The target is proteasome assembly chaperone 3.

Target sequence: MFTFLNVLLICLFLFQDRKKTMSTPPLIRSKQTEKSINGISTQVVCTEFSNYIFIVLTQYGKIGTLVSVTPDSRSGDISTPMFTTKVLLGKEEALTHVCAKNLATFVSQEAGNRPVLLGLALKDSSIEAIKAMKDVIKSCQVW

Starting binder sequence: MSPEELREYFRRRVREYAEEYGVSEEELYELYEEEFDGPIGLQPFLGSDEDAEELVDYIVLFVVALALMRNQ

The two are predicted to dock like this:
Amino acid sequence: MFTFLNVLLICLFLFQDRKKTMSTPPLIRSKQTEKSINGISTQVVCTEFSNYIFIVLTQYGKIGTLVSVTPDSRSGDISTPMFTTKVLLGKEEALTHVCAKNLATFVSQEAGNRPVLLGLALKDSSIEAIKAMKDVIKSCQVW
Amino acid sequence: MSPEELREYFRRRVREYAEEYGVSEEELYELYEEEFDGPIGLQPFLGSDEDAEELVDYIVLFVVALALMRNQ
């Protein structure tokens, strides 16, 4: 069984190899895992770039829809933290925004309010599955 | 950077990396459309121009990696 994760590992190697010729090459951390959630193979990759956290969460073996999750710049005390989601590439659906907020808000908060870029390709977007996926993302913490 | 500028950067990187790694531009565009559920060209990422270029480089290298693995 060929895994999507091997492609991403090669991609990261190529990306880092190109950066090593820079005068100040960036350090890129990445962690990845695969776990079955409700009988569906689920792959997570978390990569720390200079100014954002990139998360791929896929049940189709592809990156799918790219969504940015960015904290709103606010100074007042608001009872609920505000995050903006924007589909950068892929289909614009309300469920995509809901899933992205649930999956990535805590990551941005823990990462010092850095934006999170999330690649989503889900078969199961139930509340139960989303909770399990957050745990998998946490096990791949690079922030 | 404008969406048009980002799309031009994307096209330039596809051409450059196709030549460097010995894969066809046509295959890279086909793989890109298979892997992402949207049109070619990213809307501006909320970060700096450098962050947007970094993301494009990563995405193009991802489809290059796909092409290299398929052709092995």

All structures and changes in binding described here are a computational model's predictions, not measurements.

## Mutant 1: E20Q+G38A+Y58E

E20Q+G38A+Y58E comes out far behind the starting design, which remains the parent sequence. In the parent, binder Glu20 forms a salt bridge with target Arg18, loop residue Gly38 grazes target Leu89 and Gly90, and Tyr58 on helix 3 rests against target Cys11, Phe15, Phe49 and Phe54. The mutant cannot be placed reliably on the target, so its contacts are unknown. Burying a carboxylate among phenylalanines is a plausible cost, though the mutations cannot be judged separately.

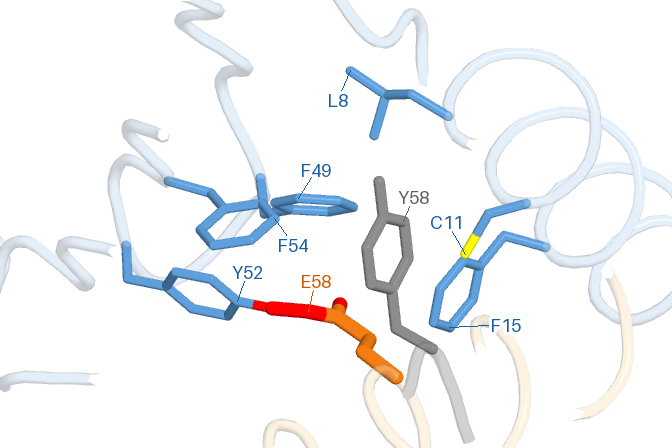
Y58E, with the old side chain in gray, the new one in orange, and target residues including Cys11, Phe15, Phe49 and Phe54 in blue. The close-ups each come from a single predicted structure, whose polar contacts are dashed; the text goes by what most predictions agree on, which may be fewer bonds.

## Mutant 2: E35Q

E35Q ranks far higher and becomes the parent sequence. On binder helix 2, Glu35 makes a backbone hydrogen bond with target Gly64. Gln35 keeps it, adds another to target Ile63 and lies against target Lys62. Elsewhere, binder Tyr21 gains a hydrogen bond to target Arg18. A neutral amide is easier to withdraw from water than a carboxylate, which may let this segment settle closer to the target loop, even beside a lysine.

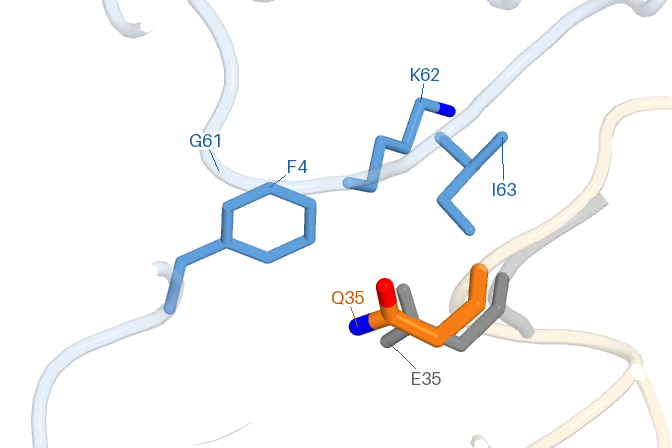
E35Q beside target Phe4, Gly61, Lys62 and Ile63.

## Mutant 3: G38A+F45I

G38A+F45I is predicted to be deleterious and is dropped. Both positions lie in the binder loop between helices 2 and 3. Ala38 meets target Gly90 more fully than glycine does, and Ile45 touches target Leu88, just as Phe45 does. Binder Tyr58 loses a contact with target Leu8. These small shifts do not explain the result, although replacing a glycine can restrict the shapes a loop adopts.

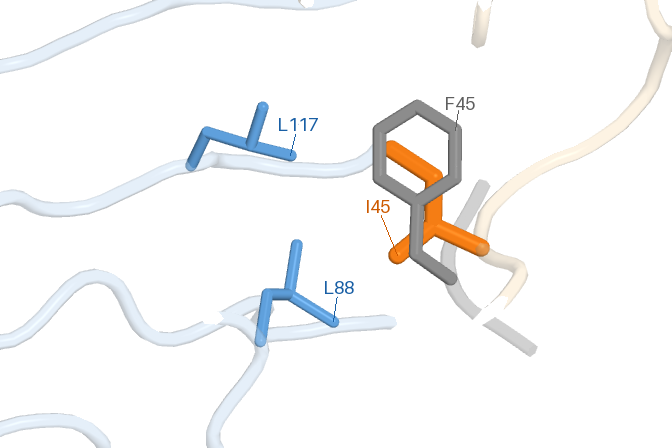
F45I near target Leu88 and Leu117.

## Mutant 4: Y17F

Y17F is neutral in the prediction, so the parent sequence keeps its tyrosine. On binder helix 1, Tyr17 both leans on target Arg18 and hydrogen-bonds to it. Phenylalanine preserves the ring contact but lacks the hydroxyl. That bond appears to be worth little, perhaps because water can satisfy the same groups.

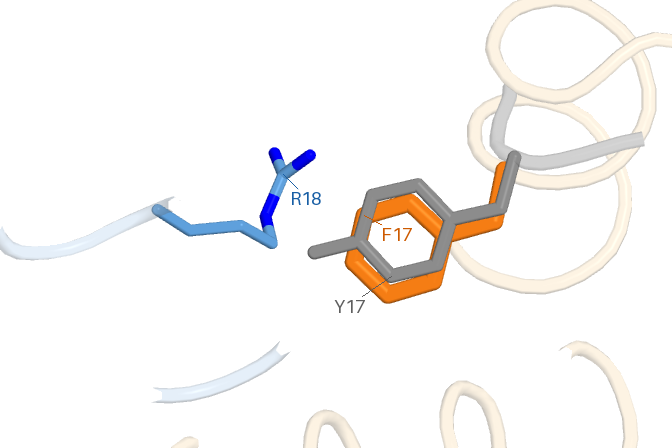
Y17F next to target Arg18.

## Mutant 5: Y32W+L46P+L55M

Y32W+L46P+L55M comes out ahead, and all three mutations are carried forward. On helix 2, Trp32 retains tyrosine's contact with target Leu89. In the loop, Pro46 keeps leucine's contacts with target Tyr52 and Pro115, adds Ser68, Thr70 and Leu117, and forms a backbone hydrogen bond to Tyr52. On helix 3, Leu55 reaches only target Leu117, whereas Met55 also meets Phe49, Tyr52 and Phe54.

Proline may steady the loop while flexible methionine fits among the aromatic rings, but no single mutation can be given the credit.

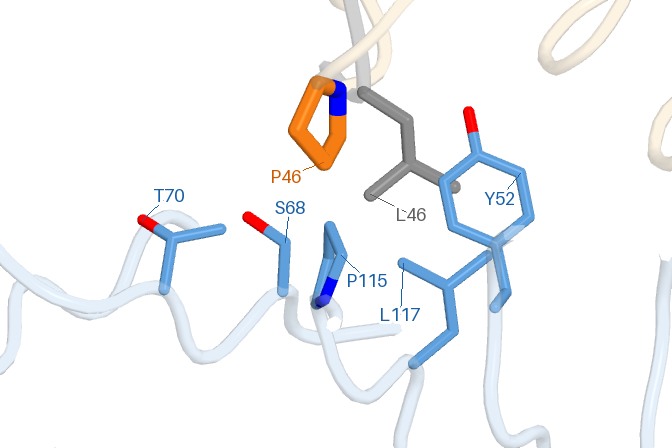
L46P with target Tyr52, Ser68, Thr70, Pro115 and Leu117.

## Mutant 6: F45L+Y58R

F45L+Y58R ranks far below the parent sequence and is discarded. Binder Phe45 contacts target Tyr52, Leu66, Leu88 and Leu117, of which leucine retains only Leu88. Binder Arg58 still lies along target Phe15 and Phe49 and gains a hydrogen bond to Tyr52, but gives up Cys11, Leu12 and Phe54. Arginine's hydrocarbon stem can mimic part of a ring's packing, but its charged tip probably suits this nonpolar patch poorly.

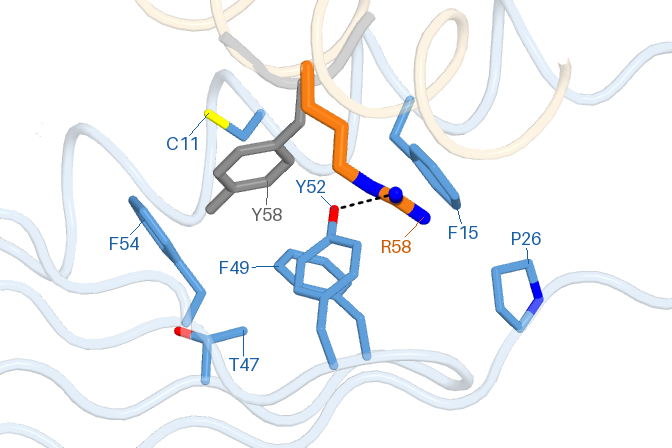
Y58R among target residues including Cys11, Phe15, Phe49, Tyr52 and Phe54.

## Mutant 7: Q43V+P46L+M55W

Q43V+P46L+M55W comes out behind, leaving the parent sequence unchanged. In the binder loop, Val43 still touches target Leu88 but lacks glutamine's backbone hydrogen bond to it. Restoring Leu46 removes the bond to target Tyr52 and the contacts with Ser68, Thr70 and Leu117. Binder Trp55 trades target Phe49 and Phe54 for Leu66. Much of what Mutant 5 adds to the interface is undone, which likely accounts for the decline.

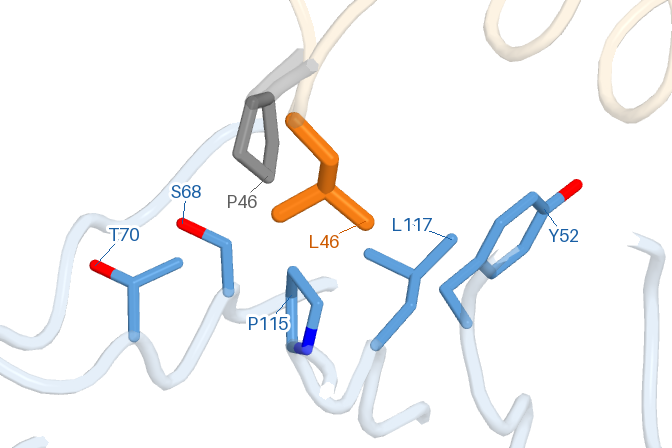
P46L alongside target Tyr52, Ser68, Thr70, Pro115 and Leu117.

## Mutant 8: E20D

E20D ranks about level with the parent sequence and is not adopted. Aspartate is one methylene shorter than glutamate, yet it makes the same salt bridge from binder helix 1 to target Arg18. The long, flexible arginine can presumably accommodate either reach.

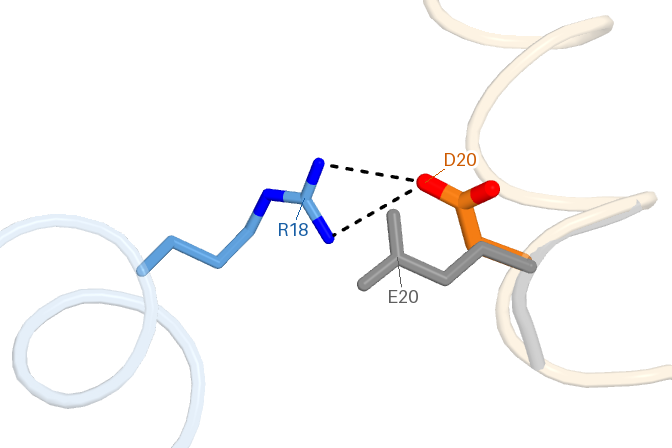
E20D beside target Arg18.

## Mutant 9: Y21V+D37A+F45Y

Y21V+D37A+F45Y is predicted to be strongly deleterious and is set aside. On binder helix 1, Tyr21 touches target Leu14 and hydrogen-bonds to Arg18, while the shorter valine finds no lasting partner. In the loop, Ala37 keeps the backbone bond to target Gly64 and adds one to Lys91, but cannot make aspartate's salt bridge with Lys62. Binder Tyr45 exchanges target Leu66 and Leu117 for Ser68. With losses at each site, any of the mutations could contribute.

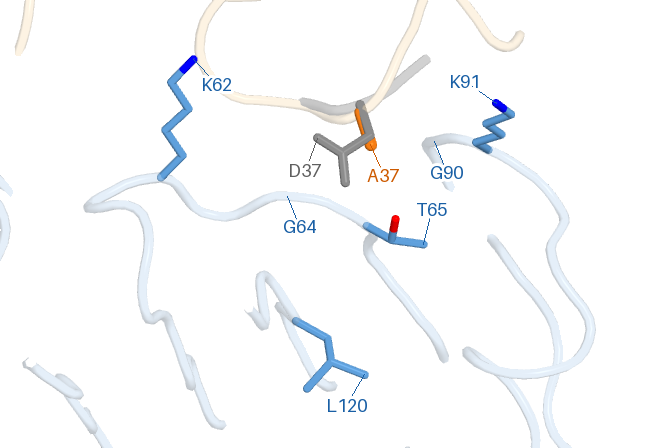
D37A with target residues including Lys62, Gly64, Thr65 and Lys91.

## Mutant 10: Y58I+M69H

Y58I+M69H ranks lower and is not kept. Binder Ile58 holds on to target Phe15, Phe49 and Phe54 but misses Cys11 and Leu12, suggesting that it has suitable chemistry without tyrosine's reach. Near the end of helix 3, Met69 contacts target Asn6, Val7 and Ile10, whereas histidine meets Thr3 and Val7. Binder Pro46 also loses its hold on target Tyr52, so the cost may be spread over several sites.

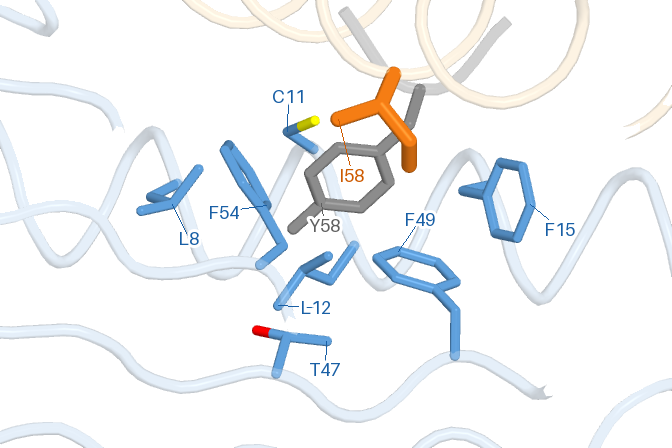
Y58I among target residues including Cys11, Leu12, Phe15, Phe49 and Phe54.

## Mutant 11: F45I+M69V

F45I+M69V is predicted to be beneficial and becomes the parent sequence. Both side chains actually touch less of the target. Ile45 only brushes target Leu88 and Leu117, and Val69 leaves target Asn6, Val7 and Ile10 for Phe2. The gains lie elsewhere: binder Asp37 hydrogen-bonds to the backbone of target Thr65, binder Leu42 settles against target Leu88, and binder Asp51 adds a backbone hydrogen bond to target Tyr52.

Smaller side chains may let their neighbours seat better. F45I also appears in the lower-ranking Mutant 3, however, with a different partner and parent, so its own effect is unresolved.

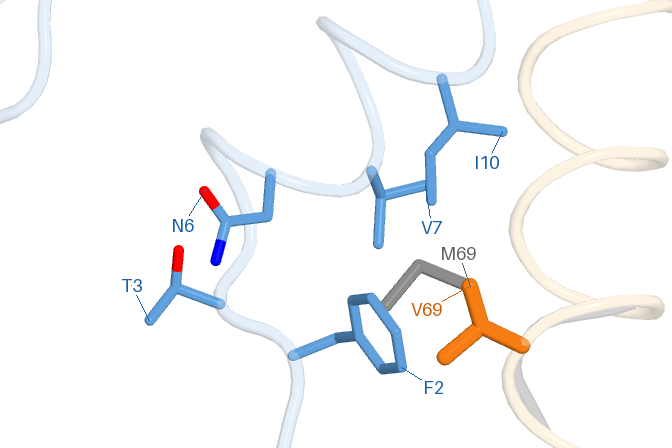
M69V near target Phe2, Thr3, Asn6, Val7 and Ile10.

## Mutant 12: I40V+V64A

I40V+V64A falls far behind in the prediction and is dropped. Binder Ile40 in the loop only skims target Leu88 and Leu89, as Val64 on helix 3 does target Leu14. Neither smaller replacement maintains a contact. Hydrogen bonds from binder Tyr17 to target Arg18 and from binder Asp37 to the backbone of target Thr65 also disappear. The direct contacts hardly explain so large a drop, and these residues may instead support the binder's own shape.

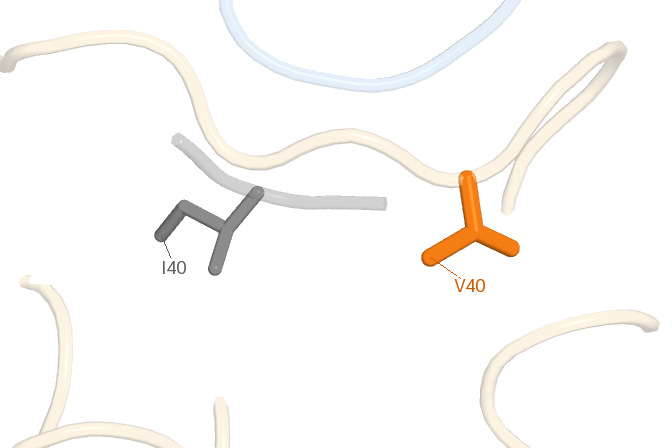
I40V, with the old binder laid onto the new pose and no target residue close enough to draw.

## Mutant 13: L42D+D57L+Y58K

L42D+D57L+Y58K ranks far lower, and the parent sequence stands. Binder Leu42 nestles against target Leu88 and Leu89 and shares a backbone hydrogen bond with Leu88, all of which aspartate loses. On helix 3, Leu57 engages target Phe15 more than Asp57 does. Binder Lys58 behaves like the earlier arginine, bonding to target Tyr52 while losing Cys11, Leu12 and Phe54. Placing charges against nonpolar surfaces probably outweighs anything the new leucine offers.

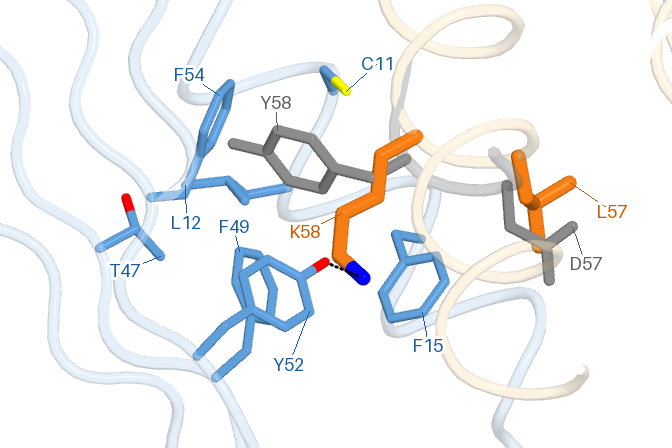
D57L+Y58K with target residues including Phe15, Phe49, Tyr52 and Phe54.

## Mutant 14: Q43W+Y58I

The prediction puts Q43W+Y58I behind the parent sequence, so neither mutation is retained. Binder Trp43 keeps glutamine's contact with target Leu88, adds a backbone hydrogen bond to it and reaches Lys86. Binder Ile58 again falls short of target Cys11 and Leu12. Seeing the same loss with a different partner mutation strengthens the inference that isoleucine underfills this site.

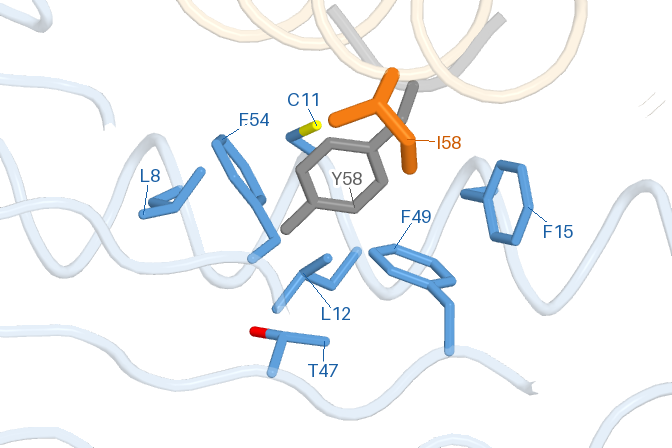
Y58I beside target residues including Cys11, Leu12, Phe15, Phe49 and Phe54.

## Mutant 15: D51F

D51F alone is predicted to be strongly deleterious and is rejected. Near the start of binder helix 3, Asp51 lies against target Asn51 and Tyr52, with a hydrogen bond to the first and a backbone hydrogen bond to the second. Phenylalanine merely touches the asparagine. This target loop seems to prefer a small polar partner, and a bulky ring cannot replace the hydrogen bonding of a carboxylate.

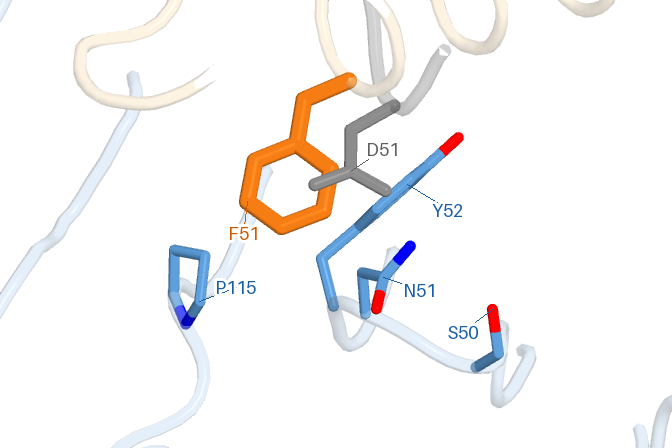
D51F near target Ser50, Asn51, Tyr52 and Pro115.

## Mutant 16: D51W+V69L

D51W+V69L ranks lower and is not carried forward. Binder Trp51 touches target Asn51 and Pro115 but makes none of aspartate's hydrogen bonds, while Leu69 contacts target Val7 and Ile10 instead of Phe2. The missing bonds are again a likely cost. The drop is smaller than with D51F, but either tryptophan's added contact or the leucine could be softening it.

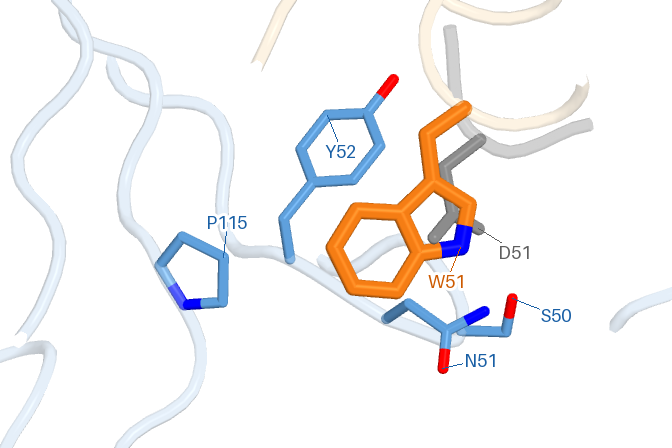
D51W with target Ser50, Asn51, Tyr52 and Pro115.

## Mutant 17: Q43L+Y58S+V69R

Q43L+Y58S+V69R comes out far behind and is discarded. Binder Leu43 preserves the contact with target Leu88, and Arg69 keeps target Phe2 while adding Val7. The conspicuous change is at binder position 58, where serine retains only target Phe15 from tyrosine's broad footprint. Leaving that hydrophobic patch uncovered is a likely penalty, although arginine's charge beside nonpolar residues may add to it.

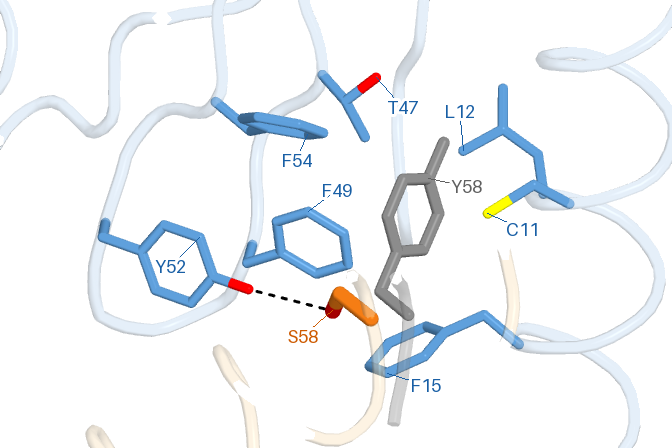
Y58S among target residues including Cys11, Leu12, Phe15, Phe49 and Phe54.

## Mutant 18: E34W+F62L

E34W+F62L is deleterious in the prediction, so the parent sequence stays. On binder helix 2, Trp34 lies against target Lys62, which Glu34 scarcely reaches. On helix 3, Phe62 spans target Phe4, Val7, Leu8, Cys11 and Ile63, and leucine loses Phe4 and Val7. Reduced coverage of the target helix may be responsible, as may removing a negative charge near the lysine.

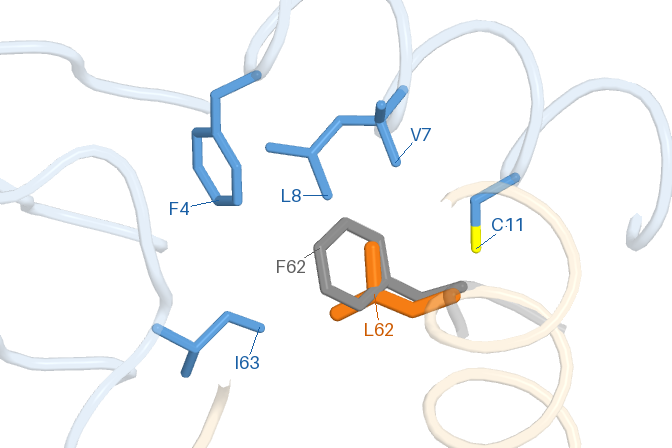
F62L beside target Phe4, Val7, Leu8, Cys11 and Ile63.

## Mutant 19: Q35Y

Q35Y is predicted to be neutral, and glutamine is kept. Binder Tyr35 preserves the contact with target Lys62 and the backbone hydrogen bonds to Ile63 and Gly64. Its ring also reaches target Phe4, without evident benefit. Together with E35Q, this suggests that an uncharged residue permitting the backbone pairing matters more here than side-chain size.

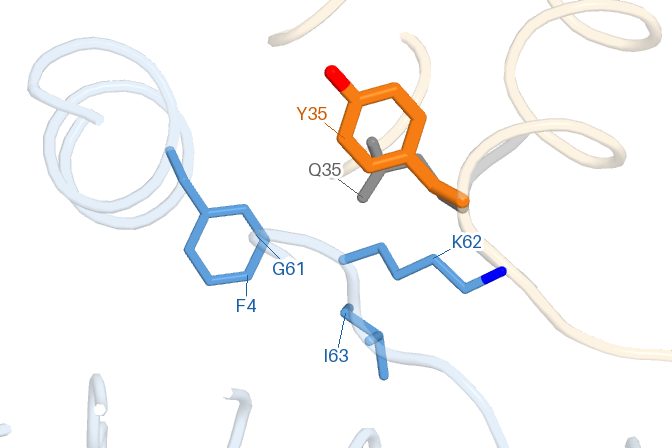
Q35Y near target Phe4, Gly61, Lys62 and Ile63.

## The resulting design

The best design overall is Mutant 11, which carries Y32W+E35Q+F45I+L46P+L55M+M69V and ranks far above the starting binder in the prediction.

Final binder sequence: MSPEELREYFRRRVREYAEEYGVSEEELYELWEEQFDGPIGLQPIPGSDEDAEEMVDYIVLFVVALALVRNQ

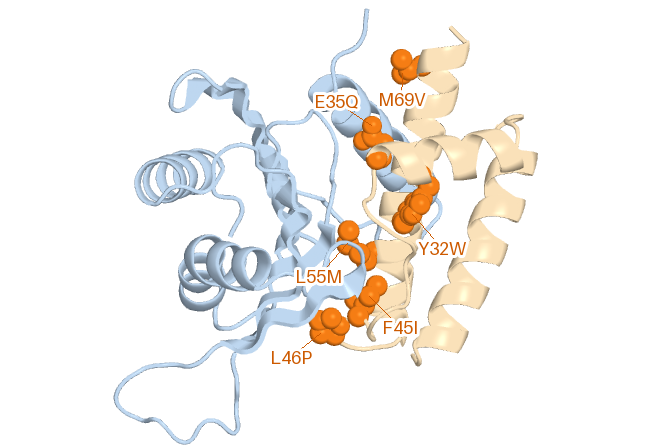
The whole final complex, with the target in pale blue, the binder in pale orange and side chains that differ from the start as orange spheres.

## What this target wants from a binder

The predictions favor large aromatic side chains on binder helix 3. Tyr58 covers target Cys11, Leu12, Phe15, Phe49 and Phe54, while Phe62 bridges the target helix and Ile63. Every mutant replacing Tyr58 ranks lower, and far lower when the replacement is charged or small and polar, although each also carries other mutations. Flexible, nonpolar Met55 extends this binder face toward target Tyr52 and Leu117. At binder position 51, hydrogen-bonding aspartate is favored over bulky aromatics.

Along helix 2 and the following loop, the predictions favor an uncharged glutamine or tyrosine at binder position 35, whose backbone pairs with target Ile63 and Gly64. The best design also places Asp37 against target Lys62, Trp32, Phe36 and Leu42 against target Leu89, and Pro46 against target Ser68, Thr70 and Leu117, though none of these is tested alone. On helix 1, beside target Arg18, binder position 17 accepts tyrosine or phenylalanine and position 20 accepts either acid.

The changes to avoid, on these predictions, are charges at binder positions 42 and 58, glutamate at 35, a large ring at 51, and trimming Ile40 and Val64 together. Extra bulk is no general remedy, since the top-ranked design has modest isoleucine and valine side chains at positions 45 and 69.